# Fitting a nanobody to a transcriptional regulator, one mutation at a time

The target is a transcriptional regulator from Pseudomonadota, a protein that helps control gene expression; the chain shown may be one domain of it. The binder is a nanobody, a single antibody domain that usually meets its target through three loops, CDR1, CDR2 and CDR3. Residues are numbered sequentially along each chain, not by an antibody scheme.

Target sequence: MKIAELEKSAEEAASLLTAMANIKRLMILCNLLEQDLTVGVLAERVQLAQSPLSQHLSKLRALGLVKARRDGQLVHYSLASDAVRQVIATLYGIYCEPQD

Starting binder sequence: EVQLAESGGGLVEPGGSLRLSCAASGRVFTIIRMGWGRQAPGKQRELVATIGLNGKTNYVDSVKGRFTISRDNAKNTVYLQMNSLKPEDTAVYYCNAKSVGSGSGFTDSWGQGTQVTVSS

Folding the sequences together gives this model.
Amino acid sequence: MKIAELEKSAEEAASLLTAMANIKRLMILCNLLEQDLTVGVLAERVQLAQSPLSQHLSKLRALGLVKARRDGQLVHYSLASDAVRQVIATLYGIYCEPQD
Amino acid sequence: EVQLAESGGGLVEPGGSLRLSCAASGRVFTIIRMGWGRQAPGKQRELVATIGLNGKTNYVDSVKGRFTISRDNAKNTVYLQMNSLKPEDTAVYYCNAKSVGSGSGFTDSWGQGTQVTVSS
Repeated sequence: MKIAELEKSAEEAASLLTAMANIKRLMILCNLLEQDLTVGVLAERVQLAQSPLSQHLSKLRALGLVKARRDGQLVHYSLASDAVRQVIATLYGIYCEPQD
Repeated sequence: EVQLAESGGGLVEPGGSLRLSCAASGRVFTIIRMGWGRQAPGKQRELVATIGLNGKTNYVDSVKGRFTISRDNAKNTVYLQMNSLKPEDTAVYYCNAKSVGSGSGFTDSWGQGTQVTVSS
């Protein structure tokens, strides 16, 4: 791989990792691995008021880690891509899966 | 989905040993846990041993100290070493995998099973 191509790939990966480098955003992403969730349910699960949660979701959405879907009057969030799902599944399997 | 292929069952005398193996294949992003369950006649299937992506293991009390689960991540293969077998261990043993693929949620997959019989 040429150095210019490696640098472009590293910039994309670093952007994704930077968006994930926050405890609450990781908790949001891990919950979305398990199921698509509304803002209200996410707020309860990650113990945030809805305004701070919306700021995190906006950052995640802008960086391509989550997507939103309207279902009636509710907005559901999900992981944005299979690539994001693969990364989060690996982290979940390492840190979150129950053990002895 | 994950496809699971078990082998290694058979007939053994009390106190004997068997080693089960299970190869996983198929379209998933990550297999986050593998394990073994068993179902004795007239009973519900129970998970008896699991191993996580980080290599940590869990066992039910009835097999702890006698059974050892291990995993070869390069081959997506899990093994169950069963020592000091008792008639109470007689069951169909099923390979199990918890995995993540496309879409939300986890998939819990089971193999076809391999018979283990412990009898004089």

The poses and the verdicts below both come from structure prediction; nothing here was measured in a laboratory. The starting design had no trustworthy predicted pose, so nothing reliable can be said about which of its residues touched the target. It served as the first template. Each trial changed the current template, and a mutation was carried forward only if the prediction improved.

## Trial 1: G105L

This trial replaced a glycine in CDR3 with leucine, a larger and greasy side chain. G105L was predicted to be harmful, and the starting design remained the template. Neither version had a dependable pose, so the contacts cannot explain the drop.

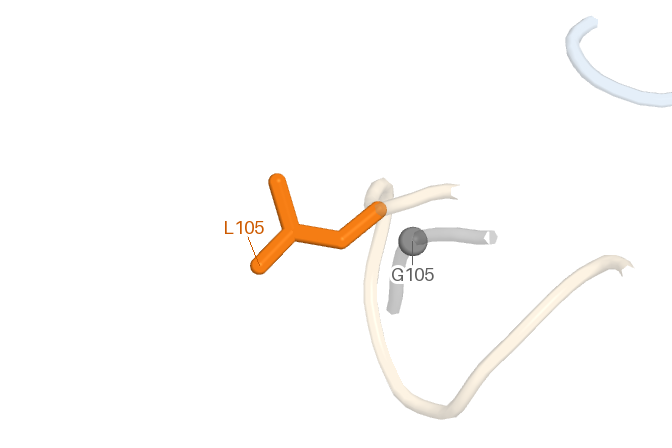
Close-up of G105L, with the old side chain gray and the new one orange, and the old binder laid onto the new pose; no target residue, which would be blue, is close enough to be drawn. Dashes in these pictures mark polar contacts in a single prediction; only those that persist from model to model count as bonds in the text.

## Trial 2: N58K

Position 58 lies in CDR2, where asparagine gave way to the longer, positively charged lysine. N58K was predicted to be helpful and became part of the template. A confident pose now appeared, in which K58 rested against the target's P98 and D100 and its side chain hydrogen-bonded to the backbone of Q99. Lysine's positive charge probably suits a spot beside the acidic D100. The old N58 had no reliable pose for comparison.

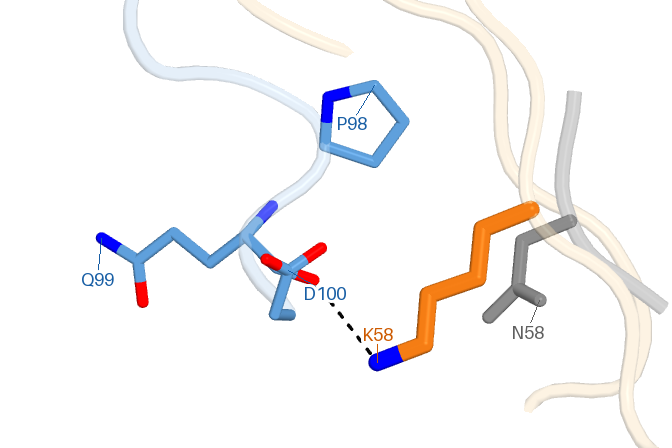
Close-up of N58K with the target's P98, Q99 and D100.

## Trial 3: F29Y/G103F

Two mutations were made together: F29Y in CDR1, which adds a hydroxyl to an aromatic ring, and G103F in CDR3, which adds a whole ring. The pair was predicted to be very harmful, so the template stayed as it was. There, F29 had lain against the target's D82 and Q86, while G103 had only grazed R85. The double mutant lost its confident pose. This trial alone cannot say which mutation was responsible.

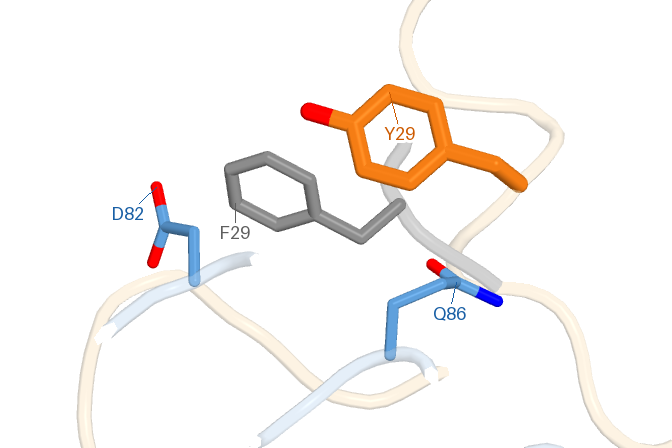
Close-up of F29Y with the target's D82 and Q86.

## Trial 4: T30V/I32K

Both mutations fell in CDR1: T30V swapped a polar side chain for a greasy one of similar size, and I32K swapped a greasy one for a charged one. Together they were predicted to be very harmful, and the template did not change. T30 had touched the target's A89, and I32 had nestled among A89, Y92, G93 and E97. No confident pose survived. Lysine's charge may be poorly suited to the largely nonpolar surroundings of position 32, but the pair leaves the blame undivided.

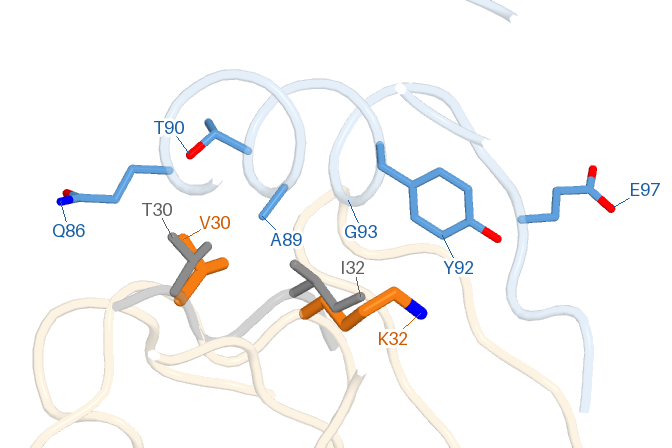
Close-up of I32K and T30V with the target's Q86, A89, T90, Y92, G93 and E97.

## Trial 5: F29W

Here the CDR1 phenylalanine became tryptophan, the largest aromatic residue. F29W was predicted to be very harmful, and the template was kept. The phenylalanine's contacts with the target's D82 and Q86 were replaced by no dependable pose at all. One plausible reading is that the bulkier ring system did not fit.

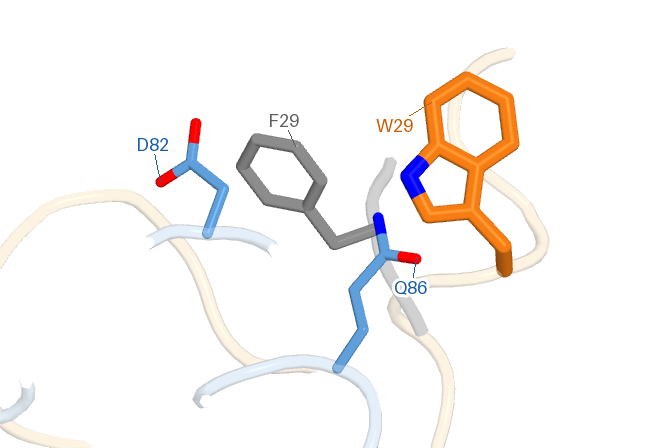
Close-up of F29W, the variant laid onto the earlier design's pose, with the target's D82 and Q86.

## Trial 6: S104F

In CDR3, a small polar serine was exchanged for a large aromatic phenylalanine. The prediction was that S104F would be harmful, so the mutation was dropped. S104 had sat against the target's Q35 and hydrogen-bonded to D36. With F104 the confident pose was gone, perhaps because so large a side chain crowded a place that had held a small one.

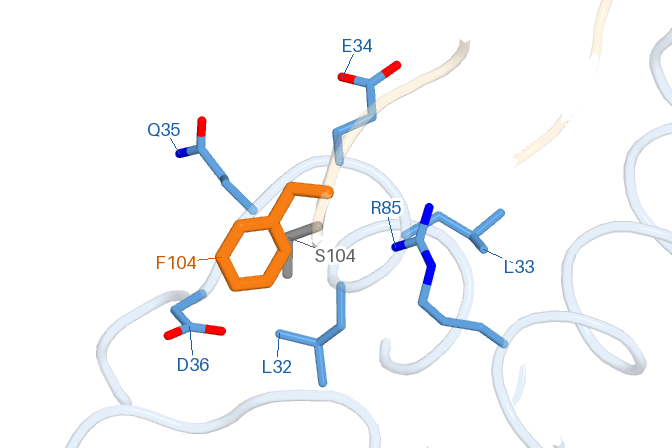
Close-up of S104F with the target's L32, L33, E34, Q35, D36 and R85.

## Trial 7: G103Y

This mutation gave the CDR3 glycine a large aromatic side chain ending in a hydroxyl. G103Y was predicted to be harmless, neither gaining nor losing ground, and the template stayed put. Both G103 and Y103 made only marginal contact with the target's R85. The added ring apparently found little to hold.

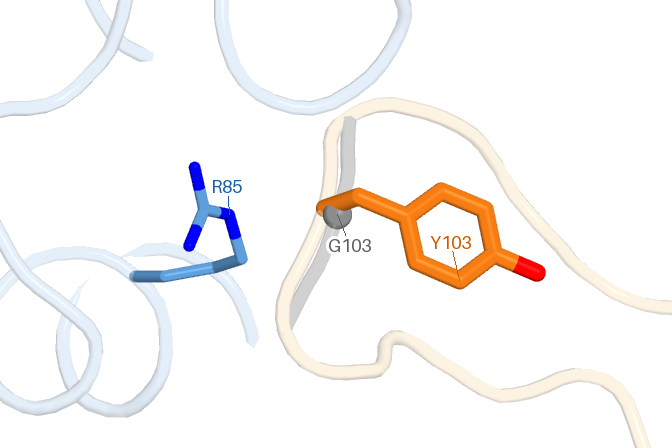
Close-up of G103Y with the target's R85.

## Trial 8: F29K

Position 29 in CDR1 was changed again, this time from phenylalanine to positively charged lysine. F29K was predicted to be very harmful and was not kept. F29's contacts with the target's D82 and Q86 gave way to an unreliable pose. Although D82 is acidic, a lysine here did not rescue the prediction; losing the greasy side chain may have cost more than the opposite charge could offer.

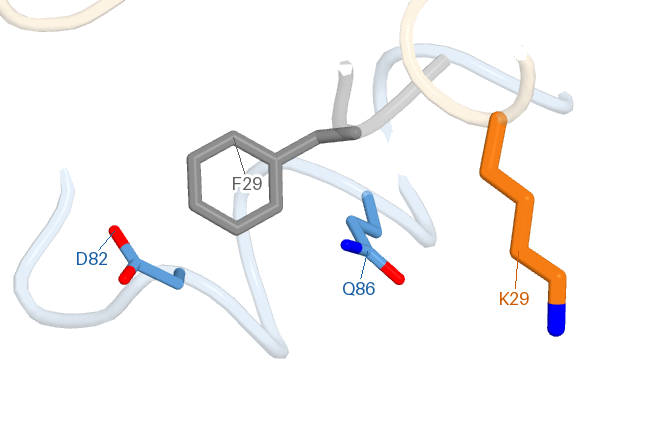
Close-up of F29K, the variant laid onto the earlier design's pose, with the target's D82 and Q86.

## Trial 9: G52D/G101Q

Two glycines were replaced: G52D put a negative charge in CDR2, and G101Q put a longer polar side chain in CDR3. The combination was predicted to be very harmful, leaving the template untouched. G52 had brushed the target's G93, E97 and P98, while the backbone of G101 had hydrogen-bonded to R85. Neither residue kept a trustworthy pose. An aspartate near the acidic E97 could be repelled, but the two effects were not separated.

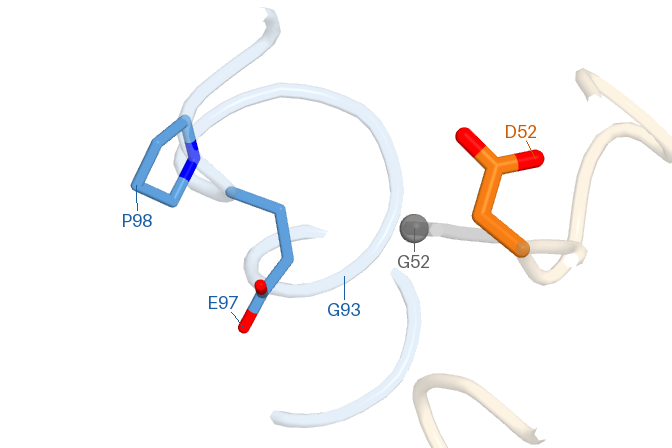
Close-up of G52D with the target's G93, E97 and P98.

## Trial 10: T30V

The CDR1 threonine was changed to valine, this time alone. T30V was predicted to be helpful, and the template now carried T30V along with N58K. Both side chains touched the target's A89; valine's less polar surface may simply suit that alanine better. In CDR3, the backbone of G105 gained a hydrogen bond to R85 but lost a backbone-to-backbone one with E34. The result also bears on T30V/I32K: since T30V alone was favored on the same template, suspicion there falls on I32K or on the combination.

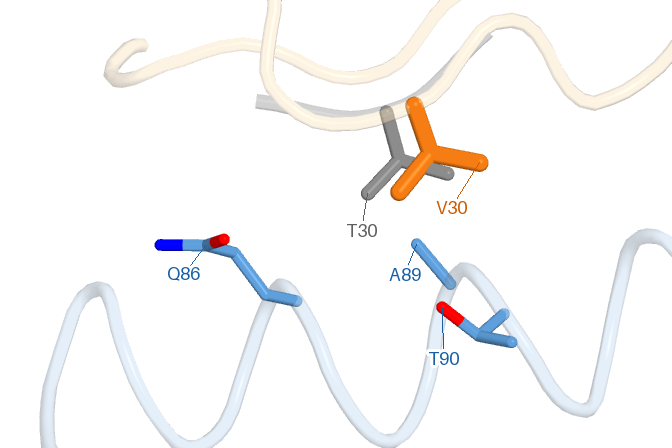
Close-up of T30V with the target's Q86, A89 and T90.

## Trial 11: I32L

Isoleucine and leucine have the same size but branch differently, and this trial exchanged one for the other in CDR1. I32L was predicted to be harmless, with no real change, so the template was retained. I32 had touched the target's A89, Y92, G93 and E97; L32 touched Y92 and P98. Nearby, the binder's R33 moved its salt bridge from E97 to D100, N54 gained a hydrogen bond to the backbone of I94, and L53 lost its contact with T90. These gains and losses may roughly have cancelled.

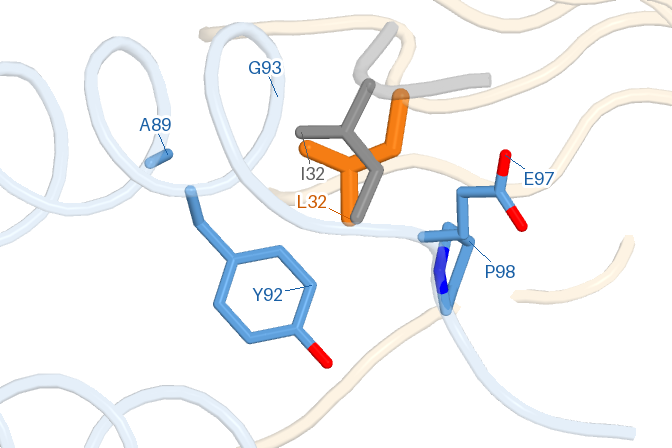
Close-up of I32L with the target's A89, Y92, G93, E97 and P98.

## Trial 12: G105Q

The CDR3 glycine at 105 was replaced by glutamine, which is long and polar. G105Q was predicted to be harmful and went no further. The backbone of G105 had hydrogen-bonded to the backbone of the target's L33 and to R85; Q105 merely skimmed E34 and R85. The neighboring S104 also lost its hydrogen bond to D36. A side chain at this position may hinder the close backbone contact that glycine allows.

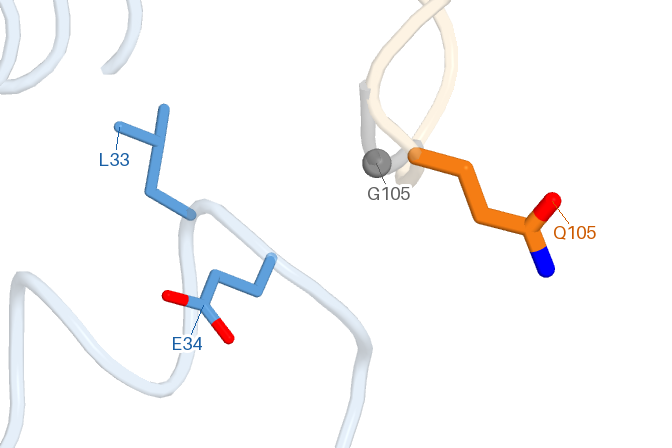
Close-up of G105Q with the target's L33 and E34.

## Trial 13: G52H/G105S

Again two glycines changed together: G52H added a ring in CDR2, and G105S added a small polar side chain in CDR3. The pair was predicted to be very harmful, and the template held. G52's light contacts with the target's G93, E97 and P98 and G105's backbone hydrogen bonds to L33 and R85 were replaced by no reliable pose. Added bulk at either glycine could be to blame, and this trial cannot tell them apart.

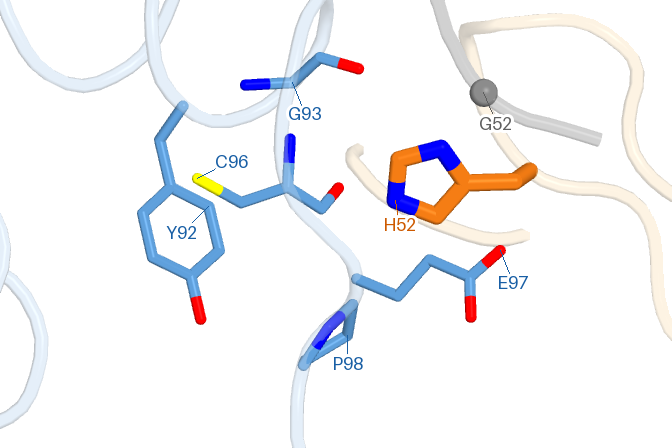
Close-up of G52H with the target's Y92, G93, C96, E97 and P98.

## Trial 14: F29L/I32F

This pair altered CDR1 twice: F29L shrank an aromatic residue to a branched greasy one, while I32F did roughly the reverse. Together they were predicted to be harmful, so neither was kept. L29 still met the target's D82 and Q86 and added R85. F32, however, reached only G93 and P98, losing A89, Y92 and E97. R33 again shifted its salt bridge from E97 to D100, and L53 lost a backbone-to-backbone hydrogen bond with G93. The contacts hint that the larger ring at 32 was the weaker partner, without proving it.

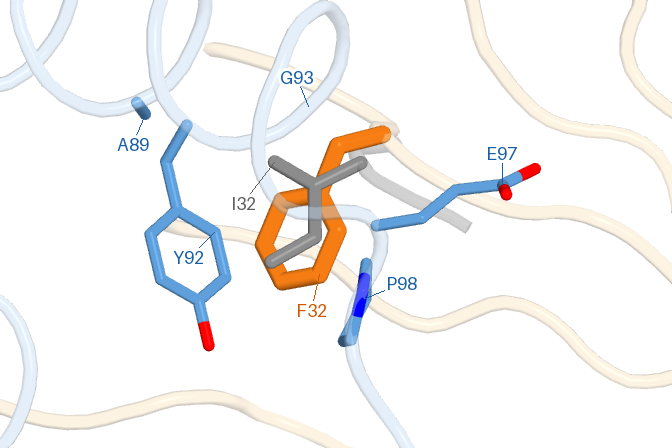
Close-up of I32F with the target's A89, Y92, G93, E97 and P98.

## Trial 15: F29L/K56R

F29L returned in CDR1, now accompanied by K56R in CDR2, which exchanged one positive side chain for another. The pair was predicted to be helpful, and both mutations joined the template. L29 rested on the target's D82 and R85. K56 had touched only P98; R56 kept that contact and hydrogen-bonded to the backbones of Y95, E97 and P98. Arginine can form several hydrogen bonds at once, which may help here. CDR3 also rearranged: S102 gained hydrogen bonds to D82 and R85, while the backbones of G101, G103 and G105 lost theirs to R85. The credit remains shared.

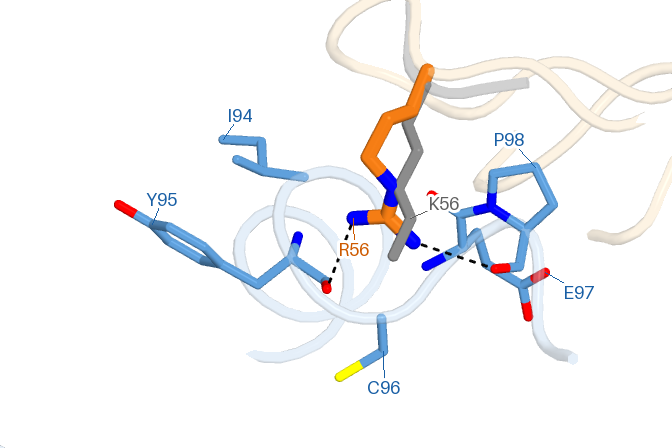
Close-up of K56R with the target's I94, Y95, C96, E97 and P98.

## Trial 16: I32V/S104P

I32V trimmed a greasy CDR1 side chain slightly, and S104P put a compact, nonpolar proline in CDR3. Together they were predicted to be helpful, and both entered the template. V32 kept all four of its predecessor's target contacts: A89, Y92, G93 and E97. P104 stayed against Q35 but gave up serine's hydrogen bond to D36. Elsewhere, K98 gained a hydrogen bond to Y92, and the backbone hydrogen bond to R85 passed from S102 to G103. A small greasy residue at 32 seems compatible with this surface, though the gain cannot be assigned to either mutation.

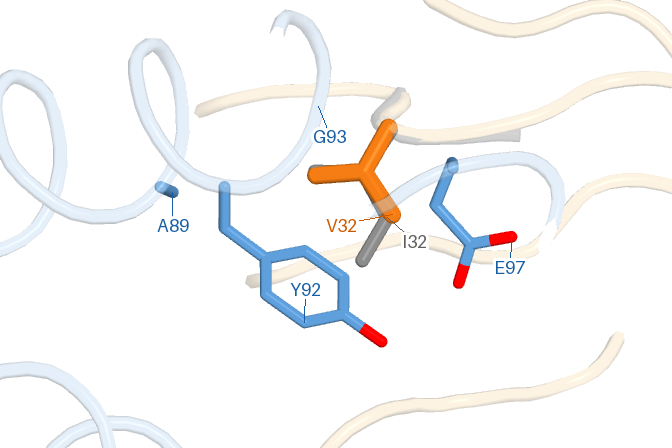
Close-up of I32V with the target's A89, Y92, G93 and E97.

## The best design

The best design overall was the template after I32V/S104P. It carries F29L, T30V, I32V, K56R, N58K and S104P, and was predicted to be far better than the start, with a confident pose.

Best binder sequence: EVQLAESGGGLVEPGGSLRLSCAASGRVLVIVRMGWGRQAPGKQRELVATIGLNGRTKYVDSVKGRFTISRDNAKNTVYLQMNSLKPEDTAVYYCNAKSVGSGPGFTDSWGQGTQVTVSS

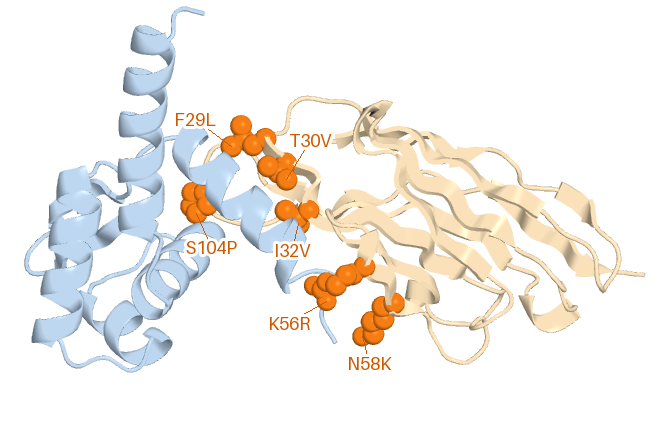
The whole final complex, with the target pale blue, the binder pale orange, and the side chains that differ from the start shown as orange spheres.

## What this target wants from a binder

The predictions favor a binder that covers one helical face, from D82 to C96, together with the tail from E97 to D100 and the stretch from L32 to Q35.

CDR1 meets the helix. Position 30 favors valine beside A89. Position 32 favors a modest greasy residue: isoleucine, leucine and valine were all tolerated, while lysine and phenylalanine appeared only in failed pairs. At position 29, leucine is compatible with a good design, though never tested alone; tryptophan and lysine were clearly disfavored, and tyrosine failed alongside another change. R33 adds a salt bridge with E97.

CDR2 grips the tail. Lysine at 58 is the best-supported choice there, reaching P98 and the backbone of Q99. Arginine at 56 looks promising for its backbone hydrogen bonds, but its benefit was never separated from F29L. L53 adds greasy contact with T90, G93 and I94. Glycine at 52 is the cautious choice, since both replacements failed in pairs.

CDR3 spans L33, E34 and R85, partly through its own backbone. Glycine at 105 is favored: leucine and glutamine each hurt alone, and serine failed in a pair. Position 104 should stay compact, as phenylalanine hurt while proline appeared in a successful pair. Position 103 offers little to gain from tyrosine. V100 and F106 supply greasy contacts, and K98 pairs with E97 and Y92.

Above all, the predictions warn against oversized rings at 29 and 104, a charge in place of the greasy residue at 29, and side chains where glycine 105 lets the backbone come close.